# Reshaping a nanobody against a nuclear transport factor 2 family protein

Our target is a nuclear transport factor 2 family protein from Mesorhizobium sp. The site we are looking at brings together strands, loops and helices, with hydrophobic side chains lying among polar and charged ones.

Here is the target: MEAQVRKLFERYEQQLAGDADMDEVASAYACAFIAASPAGVMVGKNDDQLRQVMEQGYAHYRAIGMKEMRIRAVRVSPIDEHHCVAHVAWTSSYARKDRPDVTIDFDVHYLVQKLGGEPKIFGWVSGDEQEVLRKHGVV

And here is the starting nanobody: EVQLVESGGGLVQAGGSLRLSCVASGITDRSLIMAWYRQPPGNERDWVATIFFWIEYYADSVKGRFTVSRDNAKNTLYLQMNSLEPEDTATYYCWDYYDDIWGQGTLVTVSS

Folding the sequences together gives this model.
């Protein structure tokens, strides 16, 4: 399972590196998911309305200067034969007018399930990413 | 059962400000994803801003001028519109992801 989970995040990284296709990005997720951060908990479904919101999010980050997101490291913590936590260390970079780029490191901890097909993300826990962006003057 | 009612639209001079409200009513498990869209006269509906849980997304055309926010105690989504331009003239609609419902809209007219 670990090797297949690492490939999942390699593909996910590649899909975020260019002109993202939100259908391809959404293919990394299960049909439903739970997300949490210090700001709270949300529940979502992997449906057409969610894809519209994902496109809105991507457009927003591009508009505020996001250039790329890259994985620094992946650490896999097994739960059982079909489930694990993937601890992903991300670096994002933002262009700023007349200033050097800003890079921001953040971690996301993904819940991943593999039952017989490709592994899928069914949840994650993150930090307060919006606050970090504000602190660095990106938003 | 669940209804969204927008208010706060009106006529305003270029450079002015308006604050739109969208009050949600009815019994529902509240989605934490809500958005504002707008439909200019004779055109298709365009996305304006989304509140995704605690994260605010903005269309490039309104970035820096508009602010989306939510008051959970009042079940109300807001859109603060500053530095308004004639191109912002449209009927503004509130949308809720969880129930996939729209309000009836509120008209904003920005005169030059």
């Amino acid at each position: 399972m670990e090797a297949q989970v690492r490939k999942l995040f390699e593909r996910y990284e590649q899909q975020l590196a260019g002109d993202a296709d939100m259908d391809e990005v959404a293919s990394a997720y299960a049909c439903a998911f739970i997300a949490a951060s210090p700001a709270g908990v949300m529940v979502g479904k992997n449906d057409d309305q969610l894809r519209q919101v994902m496109e809105q999010g991507y457009a927003h980050y591009r508009a505020i200067g996001m250039k790329e997101m890259r994985i620094r490291a992946v650490r896999v913590s097994p739960i059982d034969e079909h489930h694990c936590v993937a601890h992903v260390a991300w670096t994002s970079s933002y262009a700023r007018k007349d200033r050097p780029d800003v890079t921001i490191d953040f971690d996301v901890h993904y819940l991943v399930q593999k039952l017989g097909g490709e592994p899928k993300i069914f949840g994650w826990v993150s930090g307060d990413e919006q606050e970090v962006l504000r602190k660095h003057g990106v938003v | 059962e669940v209804q969204l009612v927008e208010s706060g639209g009106g006529l305003v001079q270029a450079g002015g400000s308006l604050r739109l409200s969208c009050v949600a009513s009815g019994i529902t498990d509240r989605s934490l994803i809500m958005a504002w869209y707008r439909q200019p006269p004779g055109n298709e509906r365009d996305w304006v801003a989304t509140i995704f849980f605690w994260i605010e997304y903005y269309a490039d055309s309104v970035k820096g001028r508009f602010t989306v926010s939510r008051d959970n105690a009042k079940n109300t989504l807001y859109l603060q519109m500053n530095s308004l331009e004639p191109e912002d003239t449209a009927t503004y609609y509130c949308w809720d992801y969880y129930d996939d419902i729209w309000g009836q809209g509120t008209l904003v007219t920005v005169s030059s």

Every structure is modeled, and every verdict on binding is a prediction drawn from those models, not a measurement. Numbering runs sequentially along each chain, without an antibody scheme.

At the outset, the binder's CDR1 touches target M42 and V53. CDR2 stretches from the target loop around A39 to the helix carrying Q56 and H60, while CDR3 sits by target Q49. Each variant makes one change to the best design so far, which we call the working design.

## 1. F52→T

Taken on its own, F52→T appears to disfavor binding strongly in the model. Binder F52, in CDR2, rests against target M42 and V53; with threonine, the nanobody has no reliable placement. A small, polar side chain probably cannot cover that hydrophobic surface.

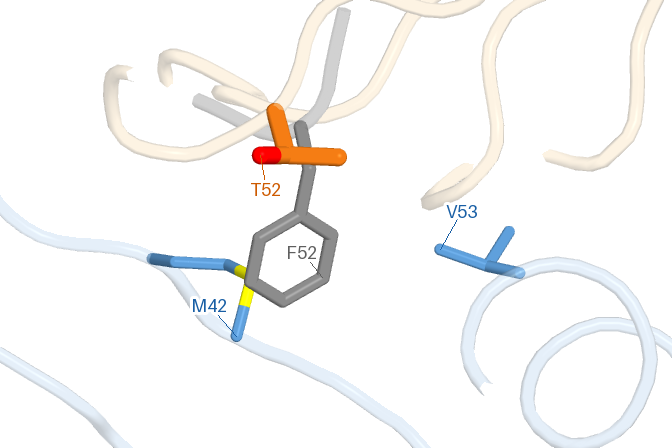
F52→T beside target M42 and V53, with the old side chain gray, the new one orange and target residues blue. In every panel, a dashed line is a polar contact in that particular model; the text goes by what most predictions agree on, which may be fewer bonds.

## 2. F52→K

With F52→K in place, the binder is predicted to fall far short of the working design. Again, no dependable pose emerges. Lysine has more reach than threonine but brings a charge toward target M42 and V53, so together these variants suggest a need for nonpolar bulk.

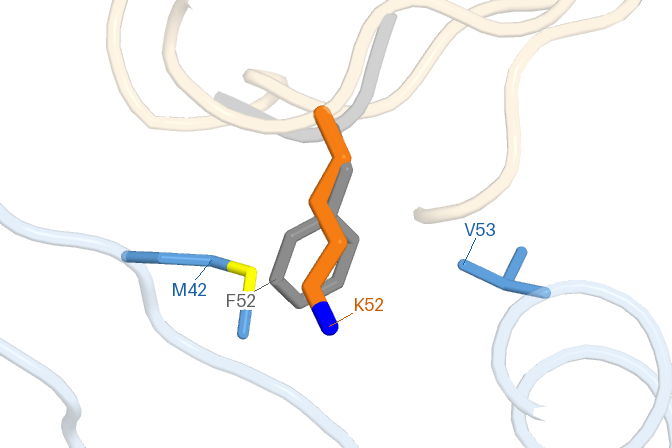
F52→K beside target M42 and V53.

## 3. Y57→R

Now Y57→R, and its predicted consequence for complex formation: a large loss. This CDR2 tyrosine lies along the target helix at Q56, G57 and H60, whereas arginine leaves the pose uncertain. A flexible, charged side chain may be a poor substitute for hydrophobic packing there.

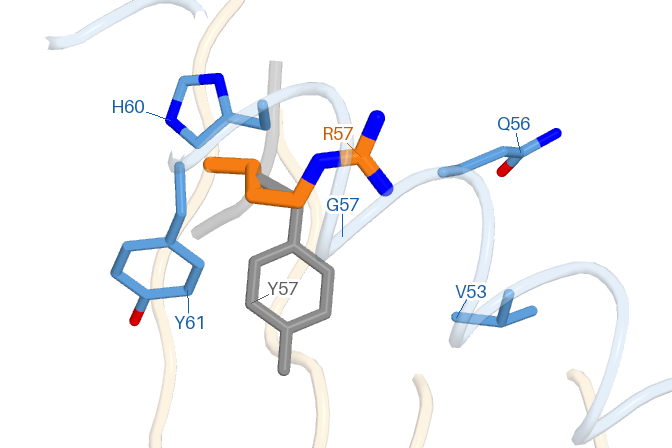
Y57→R with target V53, Q56, G57, H60 and Y61.

## 4. Y58→H

According to the structural model, Y58→H sharply decreases binding. Binder Y58, in CDR2, hydrogen-bonds through its backbone to target H60, and the histidine variant cannot be placed with confidence. Histidine has the same backbone, so that contact doesn't explain the loss.

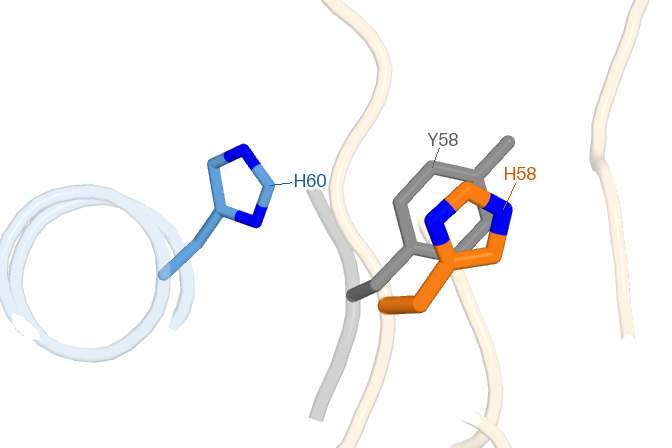
Y58→H near target H60.

## 5. W54→F

Built from the working design, the W54→F variant is predicted to be the stronger binder. The CDR2 tryptophan touches target S37 and A39; phenylalanine keeps A39 and meets P38 and D128. Elsewhere, binder L32, F53 and Y97 pick up target G40, A36 and M42, respectively, while binder F52 leaves M42. The smaller ring may let the binder settle better against this loop. We carry F54 forward.

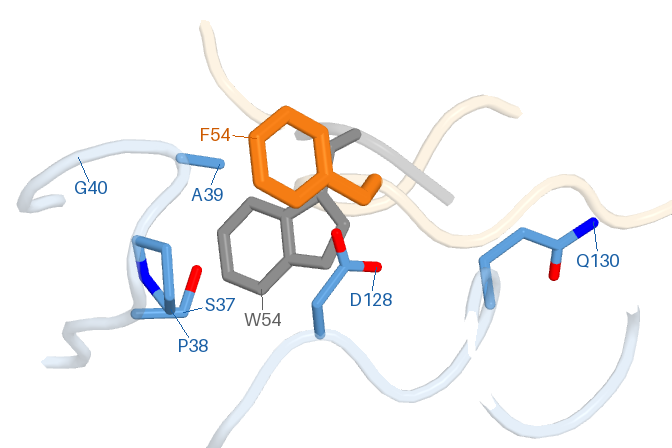
W54→F among target S37, P38, A39 and D128.

## 6. Y98→W

Under Y98→W, computed binding is far worse. Binder Y98, in CDR3, leans on target V43, and tryptophan yields no trustworthy arrangement. Perhaps the larger ring cannot fit beside that strand.

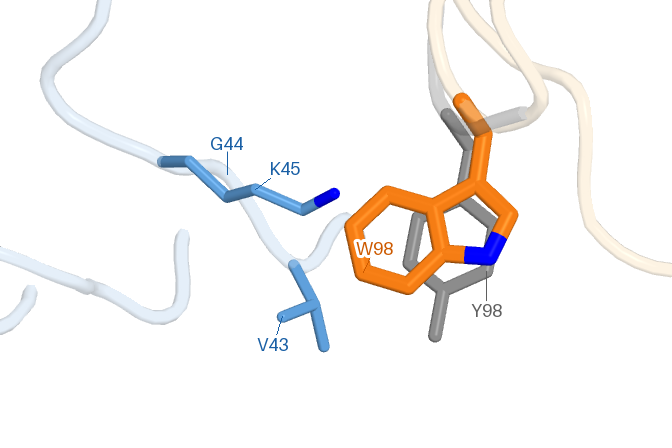
Y98→W beside target V43, G44 and K45.

## 7. R30→D

By itself, R30→D appears neutral for predicted binding. This CDR1 arginine has no lasting contact with the target, and aspartate only grazes target V41 and M42. That may be why reversing the charge matters so little. We keep R30.

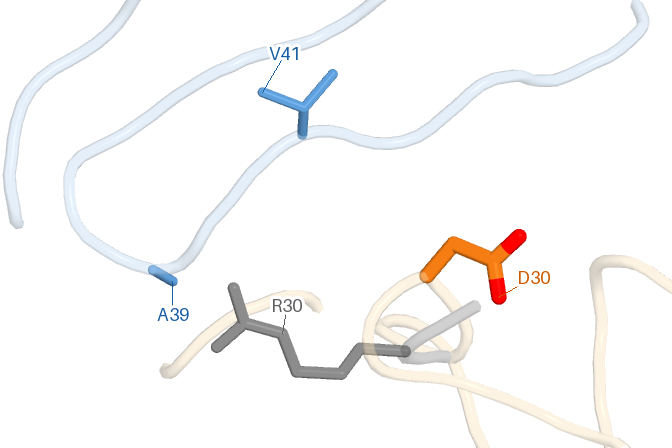
R30→D near target A39 and V41.

## 8. F53→H

With F53→H, the binder is expected to underperform the working design by a wide margin. In CDR2, F53 covers target A35, A36, A39 and M42, whereas histidine merely brushes S37, A39, G40 and M42. Hydrogen bonds from binder Y58 and K63 to target H60 and A63 also disappear. The alanine and methionine surface probably prefers a nonpolar ring.

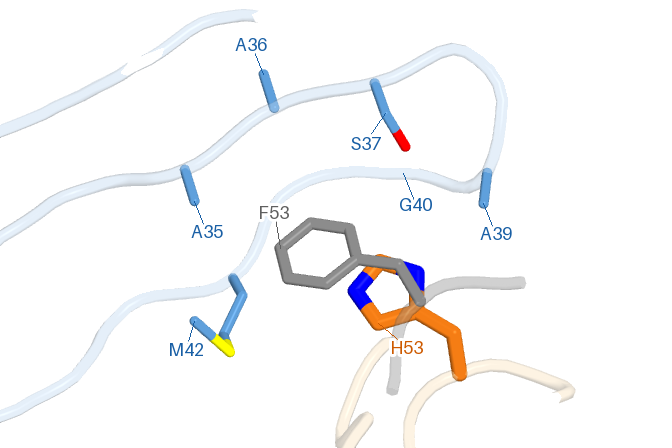
F53→H with target A35, A36, A39 and M42.

## 9. I55→F

For I55→F, the modeled consequence for complex formation is a loss. The CDR2 isoleucine touches target E129, and phenylalanine adds target Y61. But notice that binder Y37, W47 and T50 lose their hydrogen bonds to target Q56. The extra bulk may gain a local contact while disturbing the wider fit.

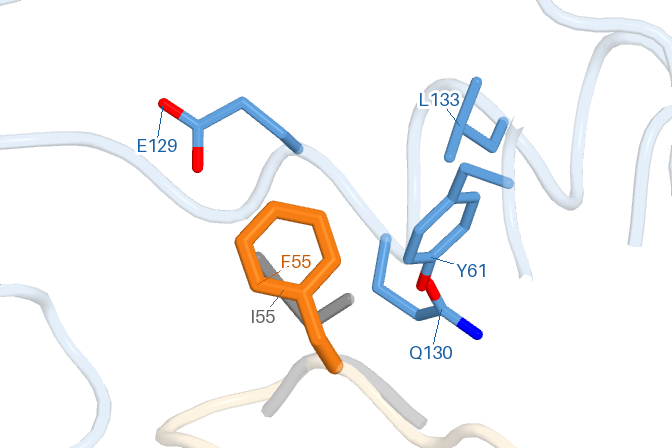
I55→F with target Y61, E129, Q130 and L133.

## 10. Y97→D

The model says Y97→D increases binding. The CDR3 tyrosine contacts target M42, G44, Q49 and L50 and hydrogen-bonds to the backbone of K45. Aspartate keeps Q49 and bonds to K45 through its own backbone, though it sits near target D47, a like charge.

Why would that help? The pose shifts: binder R30 and L32 now form backbone-to-backbone hydrogen bonds with target V43, and L32 trades target G40 and V41 for F33. Removing the ring plausibly permits this pairing, outweighing the repulsion. D97 joins F54 in the working design.

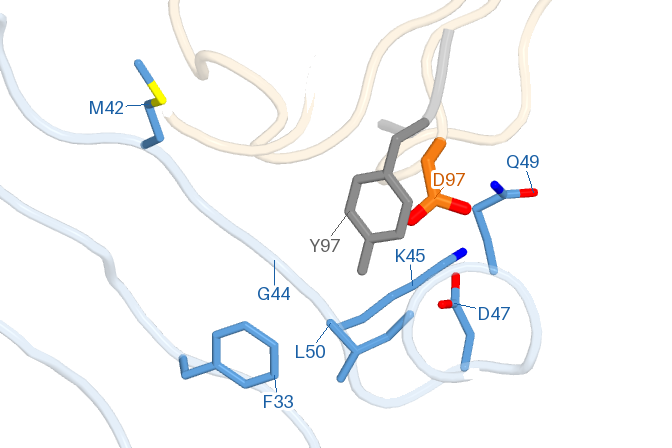
Y97→D among target M42, K45, D47, Q49 and L50.

## 11. L32→F

The L32→F variant is predicted to be a much weaker binder than the working design. In CDR1, leucine nestles against target F33, M42, G44 and W124. Phenylalanine retains these and the backbone bond to V43, adding packing against A35 and V43. Among other rearrangements, however, binder F53 loses target A35 and S37, and binder F54 also loses S37. The ring may be crowding its CDR2 neighbors.

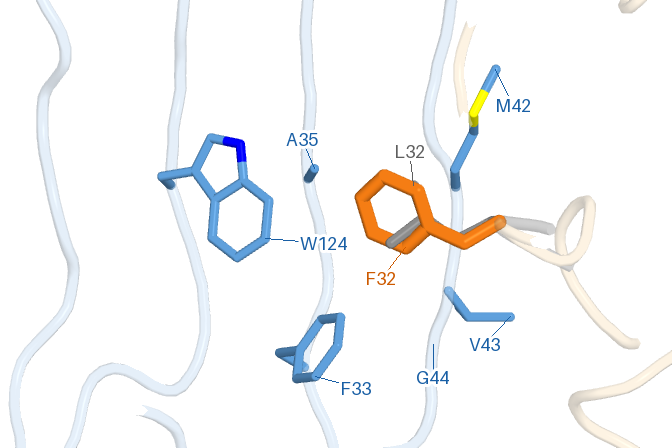
L32→F among target F33, A35, M42 and W124.

## 12. Y57→L

Under Y57→L, predicted binding is better. By now, the tyrosine touches target V53, Q56 and G57 and hydrogen-bonds to the backbone of V53. Leucine keeps just the packing against V53 and Q56. Meanwhile, binder F52 reaches target M54, and binder F54 exchanges target S37, A39 and D128 for E129. Recall that arginine fares badly here: a compact, uncharged side chain may seat CDR2 better against the helix. We carry L57 forward.

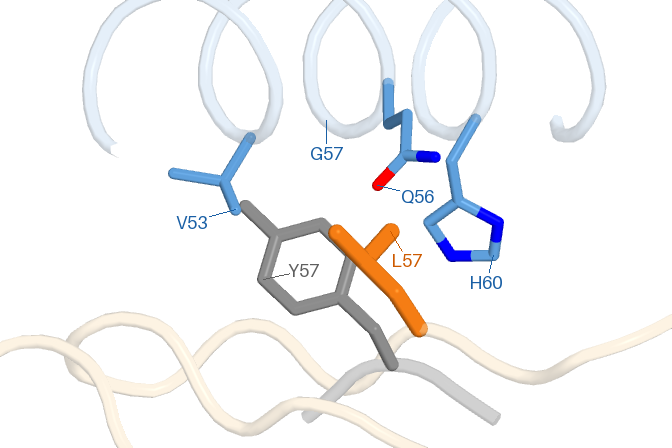
Y57→L along target V53, Q56, G57 and H60.

## 13. R30→D

Taken alone in this newer setting, R30→D again appears binding-neutral in the model. Binder R30 now touches target M42 and pairs with V43 backbone to backbone. Aspartate does both too, suggesting that charge contributes little. The working design keeps arginine.

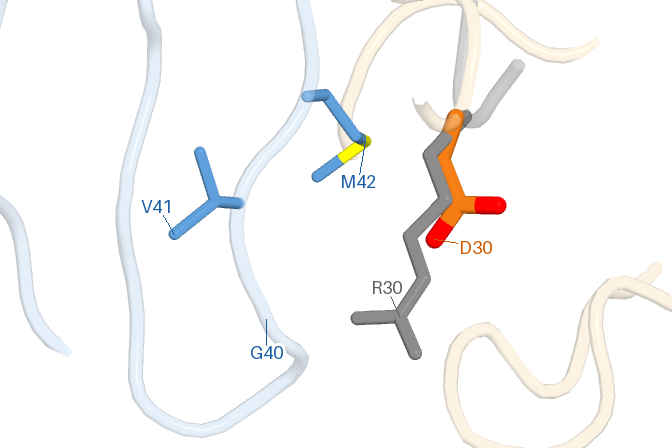
R30→D beside target G40, V41 and M42.

## 14. I55→V

With I55→V in place, the binder roughly matches the working design in predicted binding. Either side chain touches target Y61, and with valine, binder F54 regains target S37 and D128. Trimming this position seems easier to accommodate than enlarging it. We stay with I55.

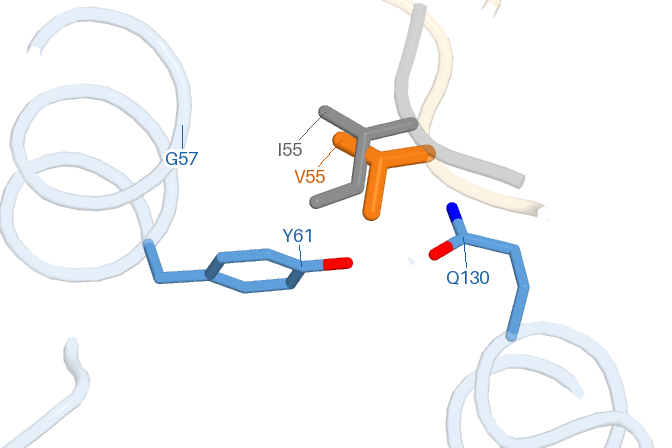
I55→V near target G57, Y61 and Q130.

## 15. D97→R

Next, D97→R, and its computed effect on complex formation: a large loss. Arginine keeps the contact with target Q49 and replaces the repulsion from target D47 with a salt bridge. Yet the backbone bond to target K45 goes, and binder L57 loses target V53. Since aspartate also beats tyrosine, small size may matter more here than complementary charge.

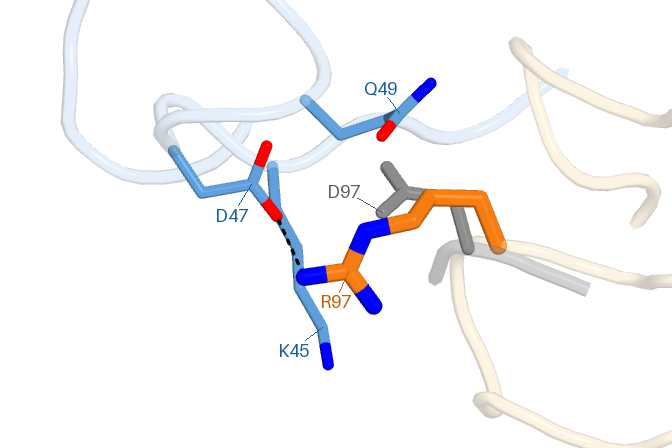
D97→R with target K45, D47 and Q49.

## 16. R30→L

According to the model, R30→L leaves binding essentially unaffected. Leucine gives up target M42 but preserves the backbone bond to V43, while binder D29 gains target V41. As with aspartate, the backbone seems to do the work. R30 stays.

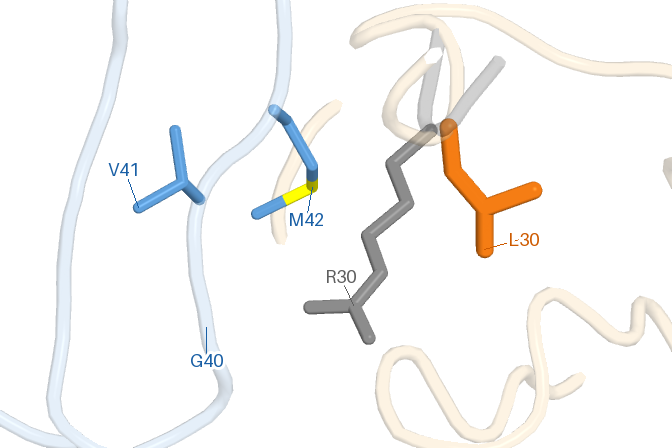
R30→L beside target G40, V41 and M42.

## What this target wants

Our best design carries W54→F/Y57→L/Y97→D. It is predicted to bind far better than the start, with a confidently modeled interface.

Here is its sequence: EVQLVESGGGLVQAGGSLRLSCVASGITDRSLIMAWYRQPPGNERDWVATIFFFIELYADSVKGRFTVSRDNAKNTLYLQMNSLEPEDTATYYCWDDYDDIWGQGTLVTVSS

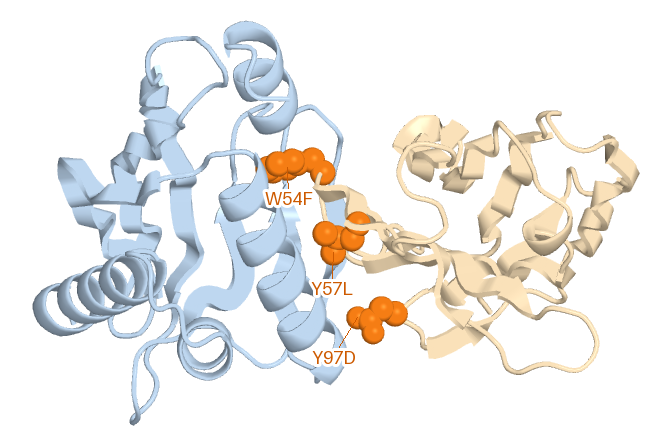
The whole final complex, with the target pale blue, the binder pale orange and side chains that differ from the start as orange spheres.

So what do the predictions favor? First, a hydrophobic center. Binder L32 lies against target F33 and M42, binder I33 and F52 against target L50 and V53, and binder F53 against target A35 and M42. Positions 52 and 53 favor phenylalanine over the polar or charged replacements tried.

Second, they favor backbone hydrogen bonds along the target strand, from binder positions 30 and 32 to V43, and from 97 and 98 to K45. Position 30 accepts quite different side chains, while 97 does best with the short aspartate.

Third, they favor modest size around that center: on the binder, phenylalanine over tryptophan at 54, isoleucine or valine at 55, and leucine at 57. They argue against extra aromatic bulk at 32, 55 and 98, and against arginine at 57 or 97. In these models, a new contact, even a salt bridge, is worth little if the rest of the interface gives way.